The target is an F-box/LRR-repeat protein from Stephania cephalantha, possibly a single domain of it: MSCLRSINLSRSRFLSHTGLSNLVVNCQYLVEIDLSGVTKLTDLGALAISKASNLEKLWLAVCRLITDVGIGYIADGCRKLKLIDLRWCLGVGDLGVGLIAVKCEEIRSLYLSYVNVSLIFAQTLSLSC

The starting design is an 82-residue minibinder: RRRLTRAEVLLLALFFTFSWVASSSSSSSSSTERYRSGGLSIEWRRRVVDDDDDDGGRRIRYISTFTYDGETITIVVDVLLP

Predicted starting complex, target first:
């Protein structure tokens, strides 16, 4: 099978979750996926991405339909993730960001502009130290 | 002795970053601050960004770099200028 490691699908208007699933299944060595501006991408698309177990970098800027549920799928499946861009993911908040923090132990960069993160969750964990 | 897990470091990094963003009231001036205690090193940078590539707006960019036990985590948060 192809050794494709990086793919840019930004602003793709007709990308379906089934098409994305087929891509991931056939390209098991994917390390980077750019889905910025794929505004119709849903949590089912995130489930498809979660099958890319070697993924290290994921751009989801302006994916307005993704929620904490979809981020949970990604956090469960993409354990090697080092960078995630969630700018303008208005449906993502404390739970989704917290799941990335707990499950993606190699994370090094987070872009969180215009996400709905509150400080209560992190403060509670900080005080338990 | 009492080592922080990676998850704990990241959650602390998120807490400090968003606290800093919330407490920095409207100043447009650039700044860089550093803090070091025990095994934790933090650098905070704030600057105005006028990005001509995509987003198309003027923003204040907050960049927090947390280093613990040789590992670095970078968190970037933009706030749109009025």
């Amino acid at each position: 099978m192809s050794c494709l490691r990086s793919i840019n699908l930004s602003r793709s208007r007709f990308l379906s979750h089934t098409g994305l699933s087929n891509l991931v299944v056939n390209c098991q060595y994917l390390v980077e996926i750019d889905l910025s501006g794929v505004t119709k991408l849903t949590d089912l698309g995130a489930l498809a991405i979660s099958k890319a177990s070697n993924l290290e970098k994921l751009w989801l800027a302006v994916c307005r339909l993704i929620t904490d549920v979809g981020i949970g799928y990604i956090a469960d499946g993409c354990r090697k993730l080092k960078l995630i861009d969630l700018r303008w993911c208005l449906g993502v908040g404390d739970l989704g960001v917290g799941l990335i923090a707990v499950k993606c132990e190699e994370i090094r960069s987070l872009y969180l502009s215009y996400v709905n993160v509150s400080l209560i969750f992190a403060q509670t964990l900080s005080l338990s130290c | 002795r009492r080592r922080l897990t990676r998850a704990e470091v990241l959650l602390l990094a998120l807490f400090f970053t968003f606290s800093w963003v919330a407490s920095s009231s409207s100043s447009s001036s650039s700044s860089t601050e550093r803090y070091r205690s025990g095994g934790l090193s933090i650098e905070w940078r704030r600057r105005v960004v006028d990005d001509d590539d995509d987003d198309g707006g003027r923003r204040i960019r907050y960049i927090s770099t947390f280093t613990y036990d040789g590992e670095t985590i970078t968190i970037v948060v933009d706030v749109l200028l009025p």

The site on the target centers on a strand running from S109 to S113. Around it lie helical residues, including A101, V102, Y114 and much of the stretch from L119 to S128, and loop residues such as R87, W88, E105, R108 and C129. All structures here are computed, and each effect on binding is a judgment drawn from a predicted interface rather than a measurement. The starting design cannot be placed on the target with confidence.

The first mutant, L11K/I75T, is predicted to bind worse than the start. It puts a charge at binder position 11, in helix 1, and a smaller, polar side chain at position 75, in strand 4. Neither design has a reliable pose, so contacts cannot explain the difference, and the starting sequence stays.

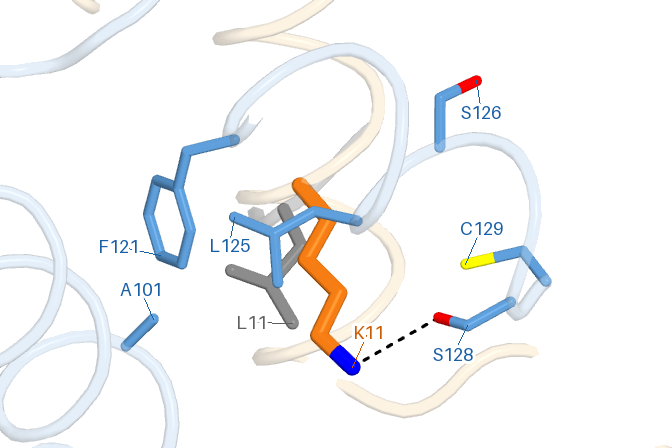
L11K near target A101, L125 and C129, with the old side chain gray, the new one orange and target residues blue, as in the other close-ups. Here and below, any dashes link polar atoms that lie close in one sampled model; the text goes by what most predictions agree on, which may be fewer bonds.

R59L, in binder strand 3, is expected to enhance affinity greatly. A pose now emerges, with L59 just grazing target W88. So faint a contact hardly explains the gain, though losing a positive charge near the target's R87–W88 loop may contribute. This becomes the best design so far.

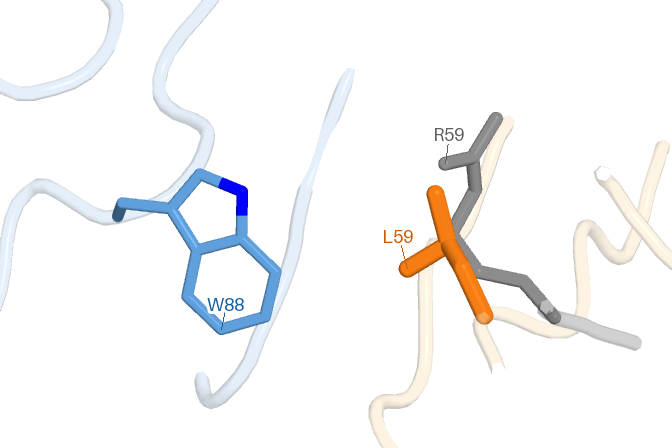
R59L beside target W88.

Adding F15H/L80N puts the design far behind in the prediction. Binder F15, in helix 1, rests against target L125, and L80, in strand 4, against target W88. With both made polar, the model no longer settles on a pose. Lost hydrophobic packing is a likely cause, although the two swaps cannot be separated, and neither is kept.

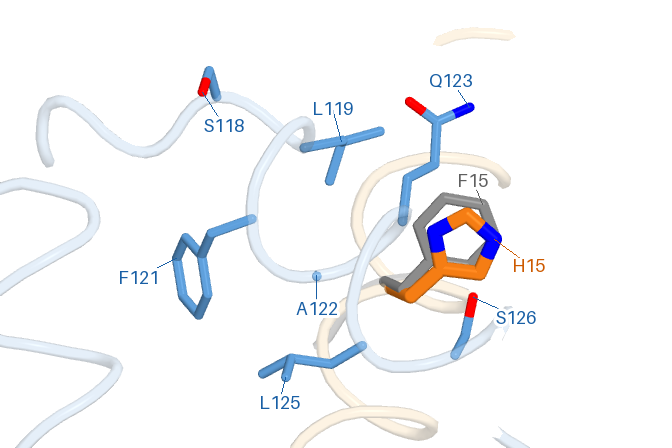
F15H among target A122, L125 and S126.

The helix 1 mutant A7R/L11F is predicted to bind better. Where binder A7 only brushes target A101 and V102, R7 donates a hydrogen bond to the V102 backbone and lies against E105, forming a salt bridge with it. F11 keeps the leucine's contact with target A101 and extends it to V102. Binder L14 meanwhile loses its packing on target L110 and F121. The new polar anchor and the broader nonpolar side chain could each contribute, and both are carried forward.

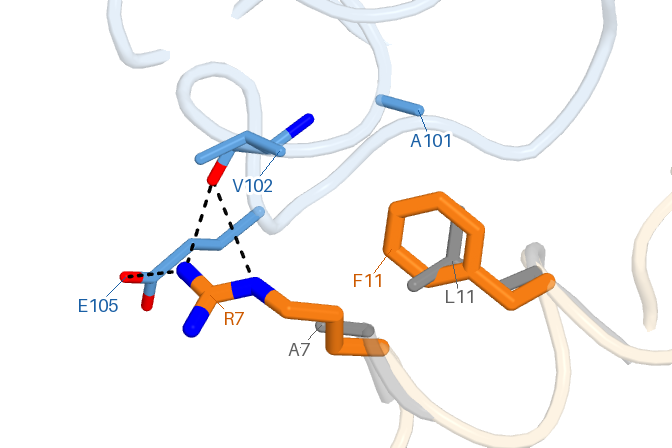
A7R/L11F with target A101, V102 and E105, the old binder laid onto the new pose.

R7H/L14K scores far below the best design so far and has no dependable pose. Histidine is shorter than arginine and mostly neutral, so it is unlikely to sustain the salt bridge with target E105. Lysine, in turn, brings a charge to a helix position where binder L14 lightly touches target A101, L110 and L112, all nonpolar. Either swap could be responsible, and both are dropped.

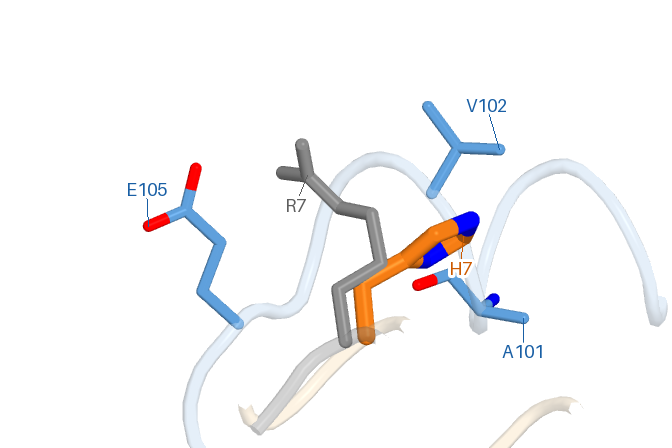
R7H near target A101, V102 and E105, the mutant laid onto the earlier design's pose.

T74I, in binder strand 4, is expected to hurt. Threonine and isoleucine make the same backbone hydrogen bonds with target R108 and L110, so the contacts do not account for the decline. The threonine hydroxyl may simply suit the polar surroundings of target R108 and S109 better than a hydrocarbon does. T74 stays.

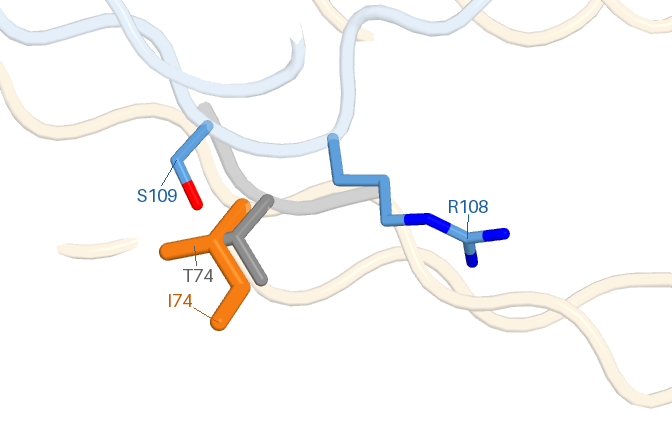
T74I beside target R108 and S109.

With S25A, predicted binding is essentially unchanged. This binder loop position has no persistent contact with the target as either serine or alanine, which fits its indifference to the hydroxyl. The swap is not adopted.

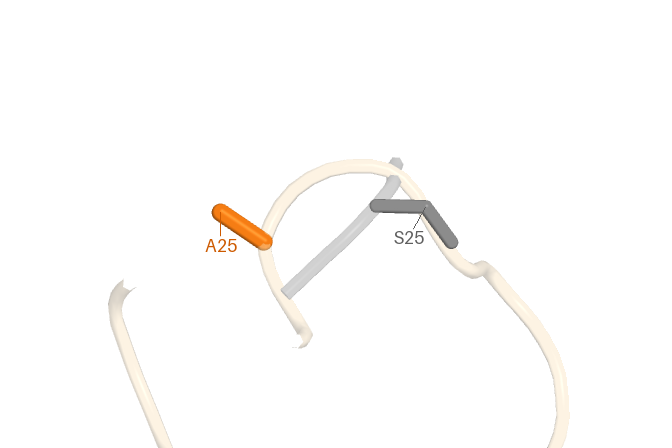
S25A, the old binder laid onto the new pose, with no target residue close enough to draw.

The reversion R7A is expected to reduce affinity sharply. A methyl group can neither pair with target E105 nor donate a hydrogen bond to the V102 backbone, and the pose becomes uncertain. Because binder F11 remains, this mutant isolates the arginine and shows that the modelled interface depends on it in this background. R7 is retained, while the separate worth of F11 is still unknown.

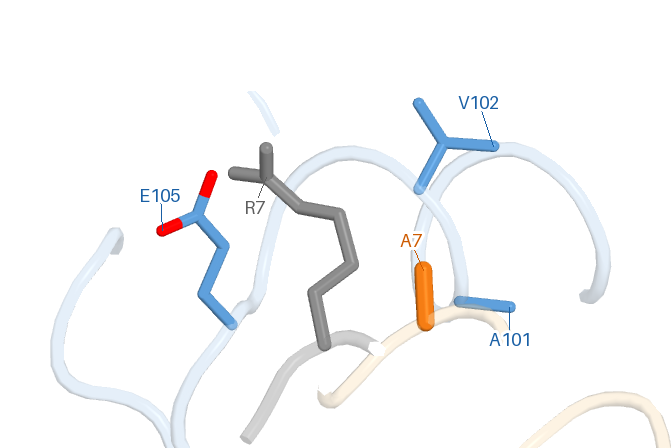
R7A near target A101, V102 and E105.

For I75M/V77D, the model predicts much worse binding and offers no firm placement. In the best design so far, these strand 4 residues face nonpolar parts of the target: I75 sits on L110, and V77 skims L112 and Y114. Aspartate would be costly to bury there, and both swaps give up the β-branching that favors a strand. Their shares of the loss are unresolved, and neither is kept.

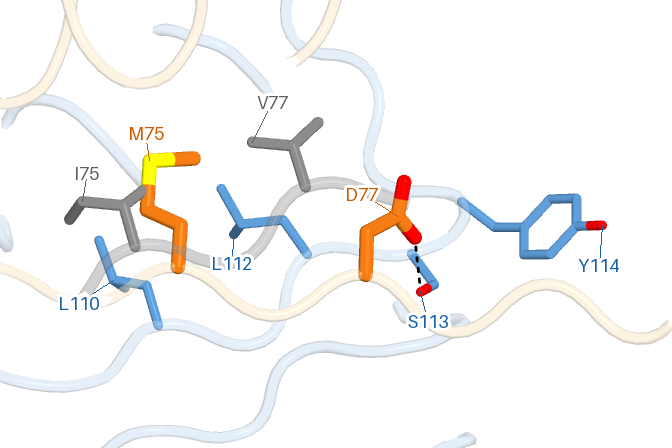
I75M/V77D along target L110, L112, S113 and Y114.

T74I/V76T comes out behind in the prediction. Both binder positions keep their backbone hydrogen bonds, 74 with target R108 and L110, and 76 with target L110 and L112. T76 also lies against target Y111, as the valine does. New packing of binder E8 on target C129 and of binder F11 on target L125 does not make up the deficit. Since T74I is unfavorable alone, little can be concluded about V76T, and the pair is set aside.

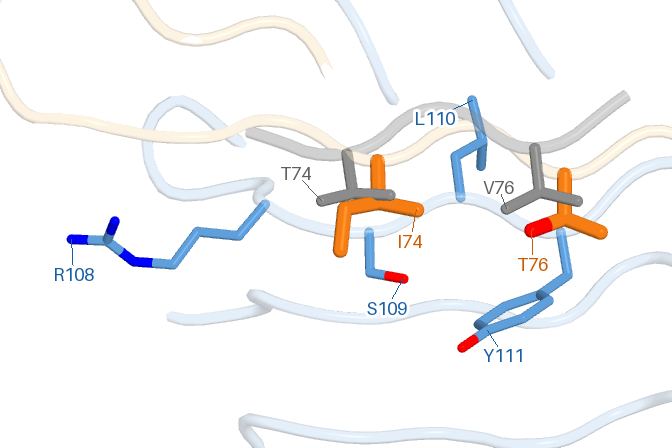
T74I/V76T along target R108, S109, L110 and Y111.

F18I, in helix 1, is expected to help. The phenylalanine rests on target L112, whereas the isoleucine nestles among target V117, F121 and A122. Elsewhere, binder F11 gains packing on target L125 and S128, and binder L14 recovers target L110, although binder L59 comes away from target W88. The smaller, branched side chain appears to let the whole helix seat more snugly on this hydrophobic surface. The best design so far now carries A7R/L11F/F18I/R59L.

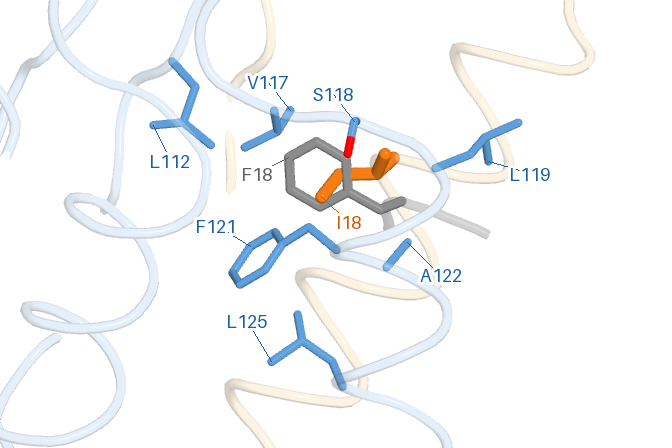
F18I among target L112, V117, F121 and A122.

On this new background, T74I is again predicted to bind worse. Its backbone hydrogen bonds with target R108 and L110 persist, but the helix contacts rearrange. Binder F15 and I18 pick up target L119, while L14 loses target L110 and L125, and I18 loses target F121. Poorer helix seating may contribute here, though it is unclear how a strand swap would cause it. Threonine is kept.

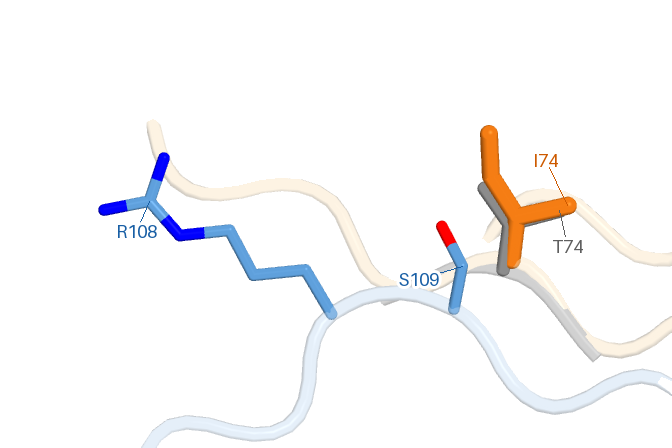
T74I next to target R108 and S109.

V21I, farther along helix 1, scores far below the best design so far. Both side chains lie against target Y114, but with isoleucine the binder loses the packing of F11 on target S128, I18 on target F121 and A22 on target L119. Binder R7 gains packing on target V102. The added carbon may act as a wedge against Y114, disturbing the fit along the helix, so V21 remains.

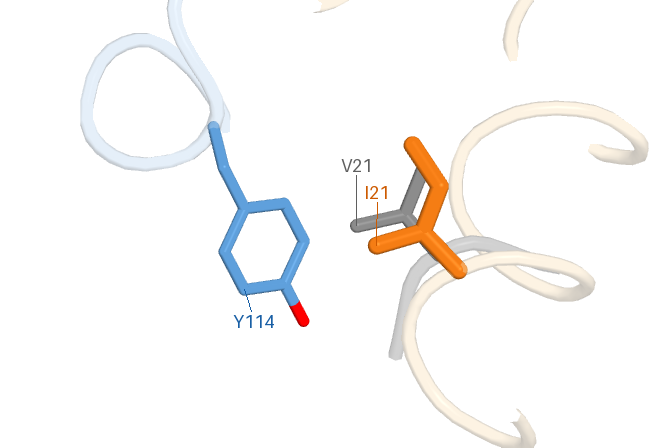
V21I against target Y114.

The combination V21I/T74I is also expected to reduce affinity greatly. Binder I21 still meets target Y114, and I74 keeps its backbone hydrogen bonds with target R108 and L110. Binder I18 trades target F121 for Y114 and L119, while L14 loses target L125 and A22 loses target L119. These losses echo those of the single mutants, with no sign that one swap rescues the other, and both are discarded.

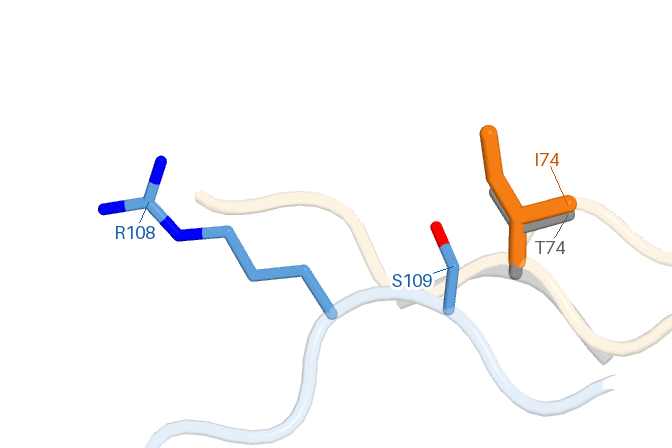
The T74I swap of V21I/T74I, with target R108 and S109.

I75F falls far behind in the prediction. The isoleucine in binder strand 4 packs against target L110, but with phenylalanine no trustworthy pose is found. Hydrophobicity alone is evidently insufficient, and the space may call for a compact, branched side chain. That reading also fits the earlier mutant containing I75M, and I75 stays.

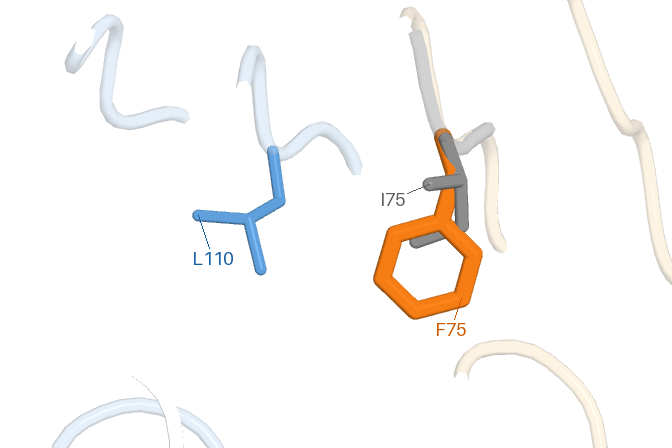
I75F beside target L110.

V21F is predicted to bind much worse. Binder V21 fits against target Y114, and an aromatic ring in its place leaves the complex without a credible pose. Together with V21I, this suggests that there is little room here for anything larger than valine, which is retained.

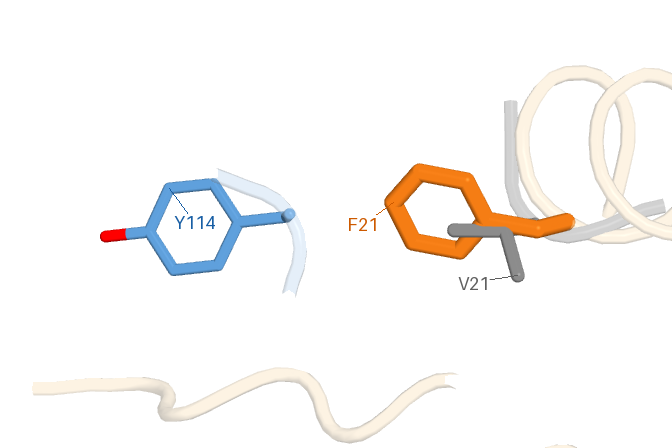
V21F against target Y114.

The best design overall, A7R/L11F/F18I/R59L, has a confidently modelled interface and is predicted to bind far better than the start: RRRLTRREVLFLALFFTISWVASSSSSSSSSTERYRSGGLSIEWRRRVVDDDDDDGGRLIRYISTFTYDGETITIVVDVLLP

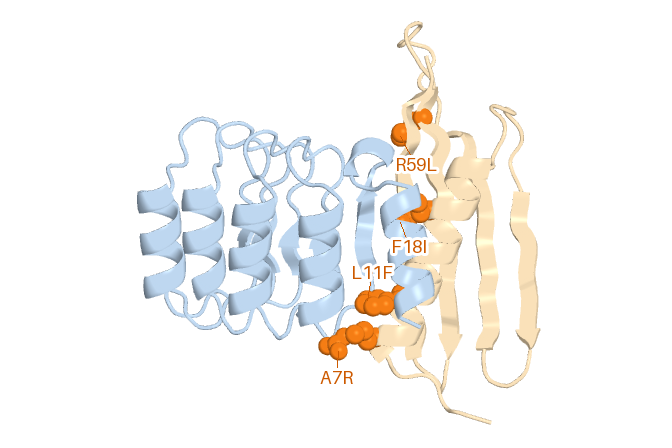
The final complex, with the target pale blue, the binder pale orange and the side chains that differ from the start shown as orange spheres.

For this target, the predictions favor a binder that pairs a strand with the target's strand and lays a helix over the hydrophobic surface beside it. In the strand, binder T74, V76 and D78 make backbone hydrogen bonds along target R108 to Y114, and D78 adds a salt bridge with target R87. Threonine is preferred to isoleucine at 74, and isoleucine to phenylalanine at 75, over target L110. Binder V77 and V79 offer small nonpolar side chains to target Y114.

In the helix, the predictions favor arginine at 7, where it reaches target E105 and the V102 backbone, followed by a nonpolar face of L10, F11, L14, F15 and I18 covering target A101, L110, F121, A122 and L125. Size matters on this face, with isoleucine preferred to phenylalanine at 18 and valine to both larger residues tried at 21. Leucine is favored over arginine at 59, even though it ends up without a steady target contact.

The changes to avoid are removing R7, adding bulk at 21 or 75, and probably placing polar or charged groups on the nonpolar face, although those were tested only in paired swaps. Binder R6, which hydrogen-bonds to the target I107 backbone, and binder R61 remain close to the like charges of target R108 and R87, respectively, and whether relieving that would improve predicted binding is untested.